The binder covered a largely hydrophobic surface on a DUF1007 family protein from Gemmobacter, where a leucine-bearing helical face lay beside loops and strands rich in aromatic residues. All structures and binding effects described here came from computation, and none was measured in a laboratory.

Target sequence: MRAVALALAVSLPLPVLAHPHVWIDTGVEVLFDAEGRAEALRLTWVYDDFYSMVLVEERGLDADHDGNATAAETAALQGFDMNWDTGFSGDTYLLSGEAPVPLGPPQDWTAKFEGGRLTSTHLRRIDPALPLTQPLRVQAYDPSFYNAYTIALPPTFTPALPQGCKAEVLAPDATAANEQLLAALAEYGADQDVEADFPAVGANFADELVVTCGAE

Starting binder sequence: MRYRRIMKKFTILYNVFNFLTFKYGFDGEELAPEFRRAYRRFLEYEYEYGEARYSDDNDEDYLEMLLEKMEEILGEMIEVLMEMAEEIQRR

Co-folded model of the target and the binder:
Amino acid sequence: MRAVALALAVSLPLPVLAHPHVWIDTGVEVLFDAEGRAEALRLTWVYDDFYSMVLVEERGLDADHDGNATAAETAALQGFDMNWDTGFSGDTYLLSGEAPVPLGPPQDWTAKFEGGRLTSTHLRRIDPALPLTQPLRVQAYDPSFYNAYTIALPPTFTPALPQGCKAEVLAPDATAANEQLLAALAEYGADQDVEADFPAVGANFADELVVTCGAE
Amino acid sequence: MRYRRIMKKFTILYNVFNFLTFKYGFDGEELAPEFRRAYRRFLEYEYEYGEARYSDDNDEDYLEMLLEKMEEILGEMIEVLMEMAEEIQRR
């Protein structure tokens, strides 16, 4: 095992056998129709090497331990992360300006294991197709803080980014995000008798793809 | 209801800890070991609560004392997380 796997082995399991933190390098592709409206997103999830190793070993999918799946093993991987519970958002959120836009269920998924990492893709349709009259914003985050996402892969646009549009990935404002977290923690600790959900501060820590059009 | 609320809080605080440690590199900081010590103490009381809950020779005062200890430790965990968040702001 390489240095990363050795570090995880040194991290000894906690007594409760808590779930490992899952780290996902994320890619976003925006698909446009002929009129320049966003009609789908394709998400790429590149799982961290520790989670990838555990999953592949549990399923017996890297028998020669070379960090690459055979063709048969790759076929067995298809859909490994697509069995979503009812109500799961896919940890992906689309907004038009400030207005949430629903995403369809995952479809057309792929998966592979190569270079010691699991990579999956899936398509989420936007129906009706979204005109870019407001900034198109895509966020990736887990409200429960179990999965950690980073939009680390360069965004792509199919067939192309429409004329007059710009795209960028914005990192969260760490100071503002941590200020909101501090307030949430203080409130959560102060009210022992309330059956309170933890405040929804996960969006404040999310990377965001922003597409703006008509920049003049 | 009280026990379920305690465990829900515990789970979220642990997830936040893992997230902050990953995002901001706290693995070697004194705050991460401090959180992990509180985490282990919580699990010891939680285990004792589970053992006592299945025994019909324990009284409700003992079970309540265990829940109070677990809640006290949640408060310690929250304080450490607030210190981690404050440290991140100073960076």
């Amino acid at each position: 095992m390489r240095a990363v796997a050795l570090a995880l082995a040194v991290s000894l399991p906690l007594p409760v056998l808590a779930h490992p933190h899952v780290w996902i390098d994320t890619g976003v592709e925006v698909l446009f129709d002929a009129e320049g409206r966003a009609e789908a997103l394709r998400l790429t999830w590149v799982y961290d090497d520790f989670y990838s190793m555990v999953l592949v070993e549990e399923r017996g999918l890297d028998a020669d331990h070379d960090g690459n799946a055979t063709a048969a093993e790759t076929a067995a991987l298809q859909g490994f992360d697509m069995n979503w519970d009812t109500g799961f958002s896919g940890d992906t959120y689309l907004l038009s300006g400030e207005a949430p836009v629903p995403l369809g269920p995952p479809q057309d998924w792929t998966a592979k294991f190569e270079g010691g990492r699991l990579t999956s893709t899936h398509l989420r349709r936007i129906d009706p197709a979204l005109p870019l009259t407001q900034p198109l914003r895509v966020q990736a985050y887990d409200p429960s803080f179990y999965n950690a996402y980073t939009i680390a892969l360069p965004p792509t646009f199919t067939p192309a980014l429409p004329q007059g549009c710009k795209a960028e990935v914005l990192a969260p404002d760490a100071t503002a995000a941590n200020e909101q977290l501090l307030a949430a923690l203080a409130e959560y600790g102060a009210d022992q008798d309330v059956e309170a959900d933890f405040p929804a501060v996960g969006a404040n820590f999310a990377d965001e793809l922003v597409v703006t059009c008509g920049a003049e | 209801m009280r026990y379920r609320r305690i465990m829900k809080k515990f789970t979220i605080l642990y997830n936040v800890f893992n997230f902050l440690t990953f995002k901001y590199g706290f693995d070697g900081e004194e705050l991460a070991p401090e959180f992990r010590r509180a985490y282990r103490r919580f699990l010891e009381y939680e285990y004792e609560y589970g053992e006592a809950r299945y025994s019909d020779d324990n009284d409700e005062d003992y079970l309540e004392m265990l829940l109070e200890k677990m809640e006290e430790i949640l408060g310690e965990m929250i304080e450490v997380l607030m210190e981690m968040a404050e440290e991140i702001q100073r960076r």

The starting design, a 91-residue minibinder, served as the first lead. Its first helix lay against the target's Phe145, Tyr188 and Phe198, and its third against the target's Asn178, Leu182 and Leu185. Each mutant was made from the current lead and compared with it.

Once Ala85Leu was introduced in the third helix, the predicted interaction strengthened. Alanine had touched only the target's Leu182, whereas leucine also reached Asn178 and Leu181. The larger side chain probably filled spare room and buried more hydrophobic surface. This mutant became the current lead.

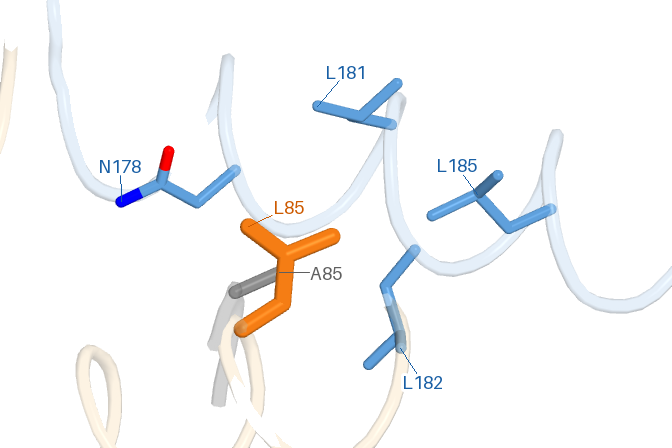
Ala85Leu beside target Asn178, Leu181, Leu182 and Leu185, with the old side chain gray, the new one orange and target residues blue. Throughout, dashed lines are the polar contacts of just the one model drawn; a bond that most other predictions lack is treated as absent in the text.

The Lys9Met mutant, altered in the first helix, was a weaker binder than the current lead in the prediction. Methionine rested on the target's Tyr188 as lysine had, so that contact did not explain the result. The binder did shift, however, and its Leu13 left Tyr188 while its Tyr14 and Asn18 left the target's Pro20.

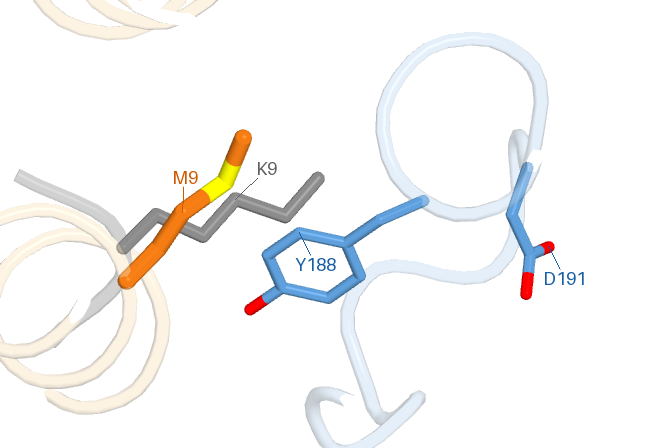
Lys9Met with target Tyr188 and Asp191.

Phe22Leu and Leu81Gln were examined together, and they diminished predicted binding. In the first helix, Leu22 kept phenylalanine's contact with the target's Trp23 but lost Ala148. In the third, Gln81 still met the target's Leu185, now offering a polar amide to a hydrophobic partner. Either edit could have been responsible.

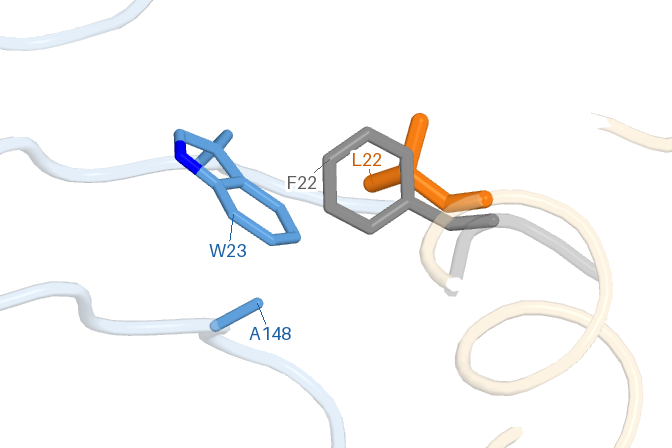
Phe22Leu with target Trp23 and Ala148.

With Leu81Phe alone, the modelled interaction weakened. The ring contacted the target's Leu185 just as leucine had, but the binder moved, gaining a contact with Phe205 and losing others with Tyr188 and Pro20. A rigid aromatic ring may have fitted between the helices less well than leucine.

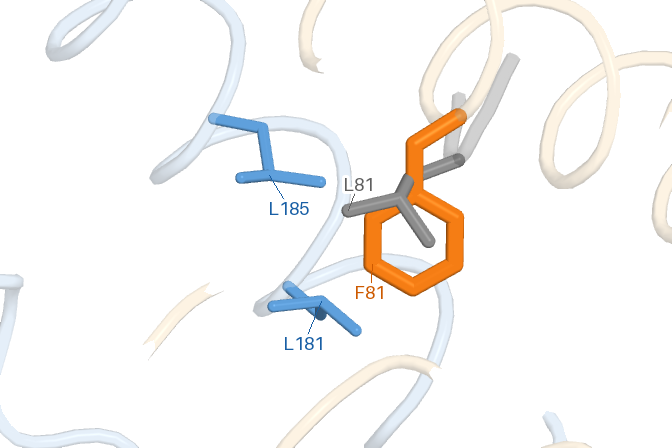
Leu81Phe with target Leu181 and Leu185.

The Phe19Gln mutant was predicted to be a far weaker binder. From the first helix, phenylalanine had nestled against the target's Phe145, Ala148 and Phe205. Glutamine kept Phe145, formed a hydrogen bond to its backbone and touched His21, but lost the other two partners as the binder shifted. The new hydrogen bond apparently could not repay the loss of a ring in a hydrophobic pocket.

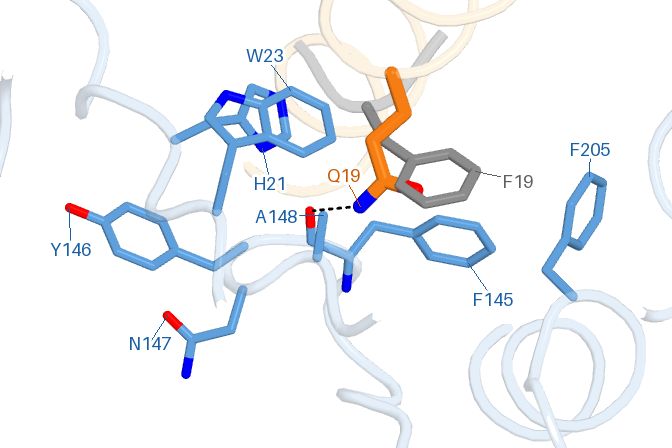
Phe19Gln among target residues including His21, Phe145, Ala148 and Phe205.

Phe22Trp came next and left computed binding essentially unaffected. Tryptophan lay against the target's Trp23 and Ala148, the same partners phenylalanine had. The site seemed to have room for a larger ring but no new partner to offer it, and the lead kept Phe22.

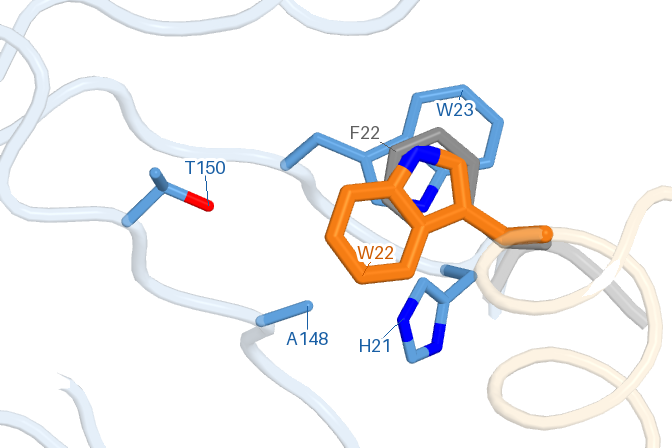
Phe22Trp with target His21, Trp23, Ala148 and Thr150.

After Ile12Phe was introduced in the first helix, the predicted interaction stayed about the same. Isoleucine had touched the target's Ser144 and Phe198, while phenylalanine met Phe145, Tyr188, Phe198 and Pro199. The binder also shifted and gave up contacts with Glu195, Leu181 and Gly189, so local gains may have been offset elsewhere. The edit was not kept.

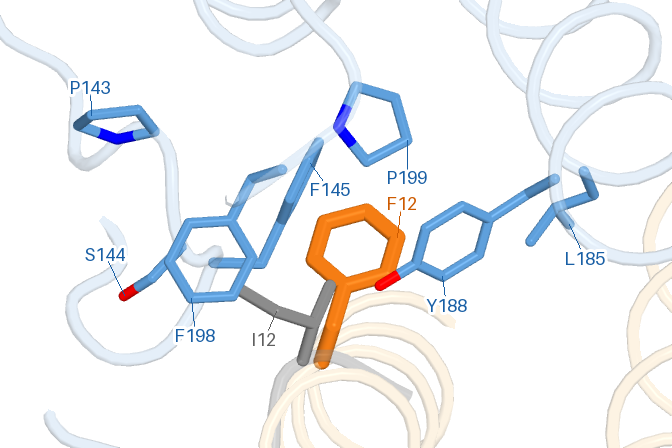
Ile12Phe among target residues including Ser144, Phe145, Tyr188, Phe198 and Pro199.

Set against the current lead, the Met82Leu mutant was a weaker predicted binder. Both side chains reached from the third helix to the target's Leu182, Leu185 and Ala186, but with leucine the binder moved and lost contacts at Tyr188 and Pro20. Slender, flexible methionine perhaps settled into this spot more easily than a branched residue could.

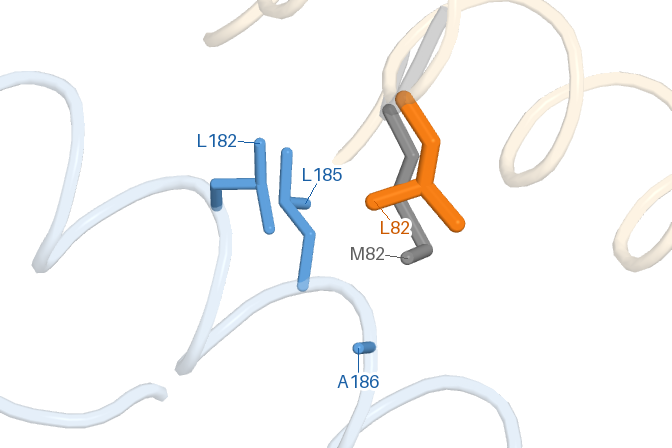
Met82Leu with target Leu182, Leu185 and Ala186.

Lys9Leu diminished binding in the model. Leucine preserved the contact with the target's Tyr188, yet the binder's Leu13 lost Tyr188 and its Tyr14 lost Pro20, as had happened with methionine. A bulky hydrophobic residue here may have unsettled its neighbours, and the lead retained lysine.

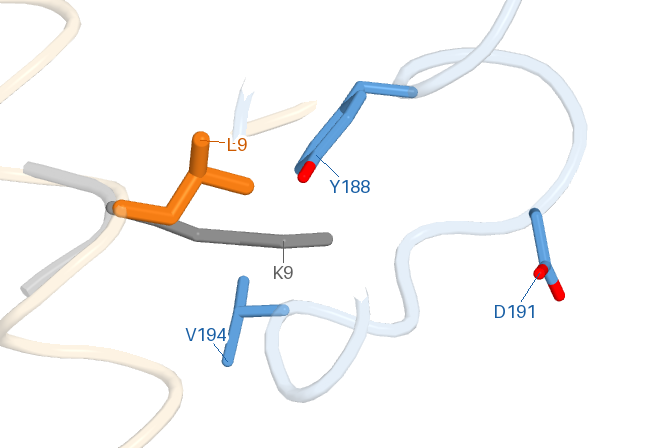
Lys9Leu with target Tyr188, Asp191 and Val194.

When Lys9Gly and Lys23Gln were introduced together in the first helix, the predicted interaction was little changed. Glycine scarcely reached the target's Tyr188, Gln23 gave up lysine's contact with Phe205, and the binder shifted. The contacts did not explain this tolerance, but it suggested that Lys9 was not indispensable. Neither edit was carried forward.

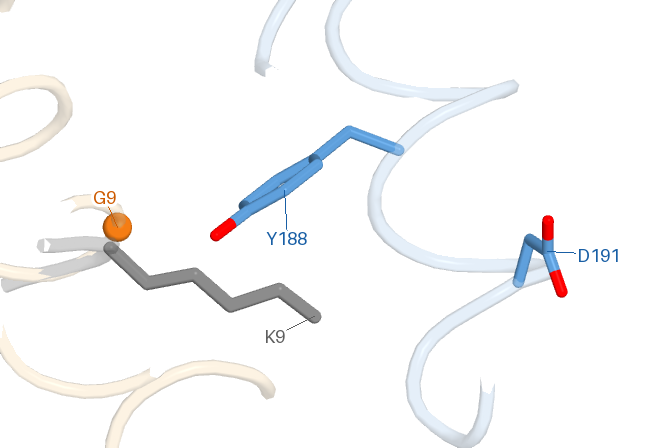
Lys9Gly with target Tyr188 and Asp191.

The mutant combining Tyr14Phe and Val16Ala, both in the first helix, was a much weaker binder by prediction. The binder's Tyr14 had rested on the target's Pro20, but Phe14 only grazed the target's Val16. The binder's own Val16 had fitted against the target's Phe145, Leu181 and Phe198, whereas alanine merely brushed Phe145. A gap in this hydrophobic cluster was a plausible cause, although the two edits were not separated.

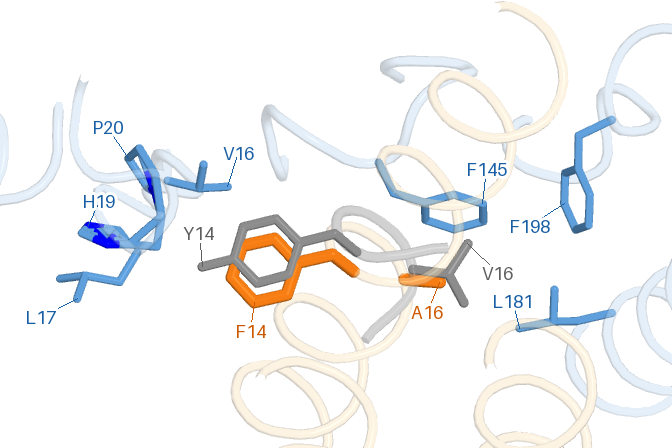
Val16Ala and Tyr14Phe with target residues including Pro20, Phe145, Leu181 and Phe198.

Gln89Asn, near the end of the third helix, enhanced predicted binding. Glutamine had only skimmed the target's Thr175, Asn178 and Glu179. Asparagine, one methylene shorter, formed a hydrogen bond to Asn178 as the binder adjusted its position. The shorter chain probably placed the amide better for this polar patch, and the mutant became the current lead.

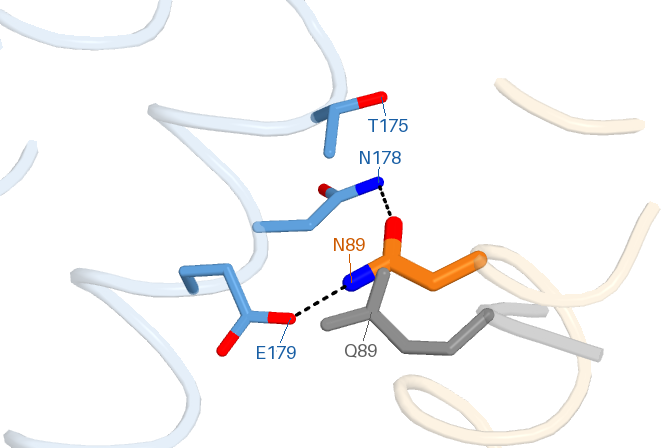
Gln89Asn with target Thr175, Asn178 and Glu179.

Once Ile12Leu and Glu86Arg were added, the computed interaction strengthened. In this lead isoleucine had contacted only the target's Phe198, and leucine added Ser144 and Tyr188. In the third helix, arginine lay on the target's Leu182 as glutamate had. Closer packing or a positive charge near an acidic target might have helped, but neither edit could be credited alone. Both passed into the current lead.

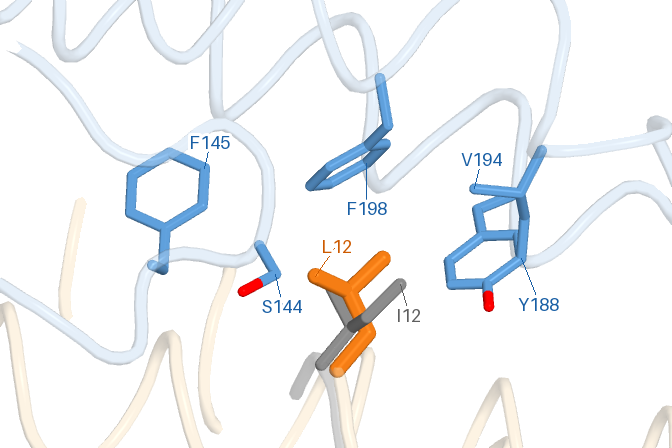
Ile12Leu with target Ser144, Phe145, Tyr188, Val194 and Phe198.

The Glu29Thr mutant was predicted to be a roughly equivalent binder. This position sat in a binder loop, where neither side chain made lasting contact with the target. A salt bridge appeared elsewhere, between the binder's Lys8 and the target's Asp197, without evident benefit, and the lead kept Glu29.

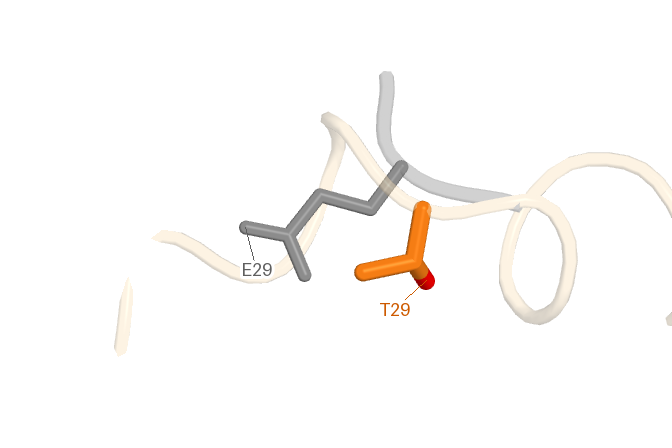
Glu29Thr, with no target residue close enough to be drawn.

Met82Tyr sharply diminished predicted binding. Methionine had lain against the target's Leu185 and Ala186, but tyrosine touched only Leu182, and the binder's Lys23 lost Phe205. The ring was probably too bulky for methionine's place, so that, as with leucine, a change of shape appeared to be the problem.

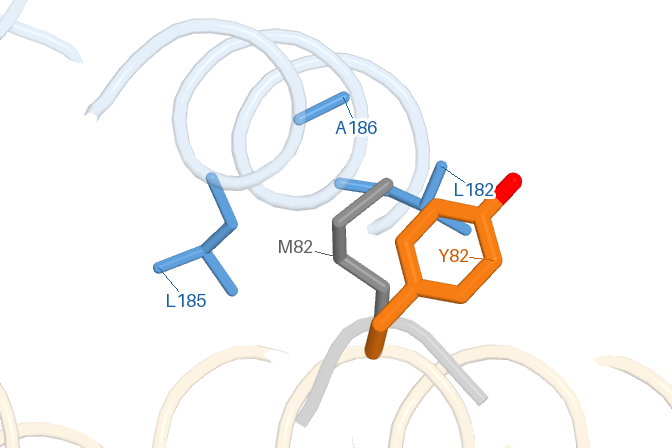
Met82Tyr with target Leu182, Leu185 and Ala186.

The best design therefore carried Ile12Leu, Ala85Leu, Glu86Arg and Gln89Asn. It was predicted to bind far better than the start, with a confidently modelled interface.

Final binder sequence: MRYRRIMKKFTLLYNVFNFLTFKYGFDGEELAPEFRRAYRRFLEYEYEYGEARYSDDNDEDYLEMLLEKMEEILGEMIEVLMEMLREINRR

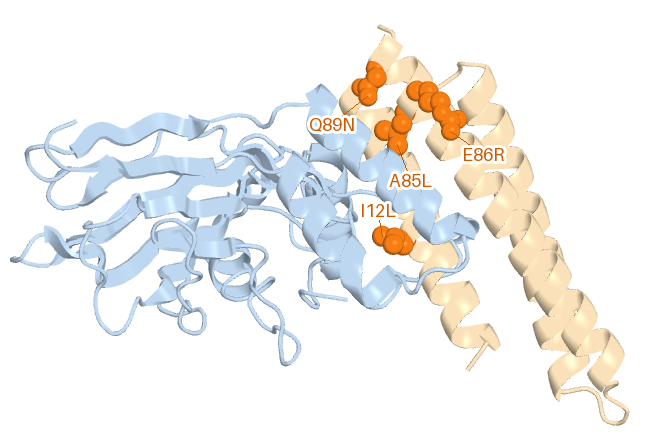
The final complex, with the target pale blue, the binder pale orange and side chains that differ from the start as orange spheres.

Against this target, the predictions favored two binder helices with well-fitted hydrophobic side chains. The first needed the ring of Phe19 among the target's Phe145, Ala148 and Phe205, and accepted either phenylalanine or tryptophan at position 22, against Trp23. The binder's Val16 and Tyr14 were best left in place, and Leu12 with Arg86 was favored as a pair. On the third helix, Leu81, flexible Met82 and Leu85 covered the target's leucine-bearing face, while the short amide of Asn89 paired with Asn178.

The predictions disfavored a polar residue at binder position 19, rings at 81 or 82, leucine at 82, and methionine or leucine at 9. Added hydrophobic bulk seemed to help only where the target had room for it and the rest of the interface stayed seated.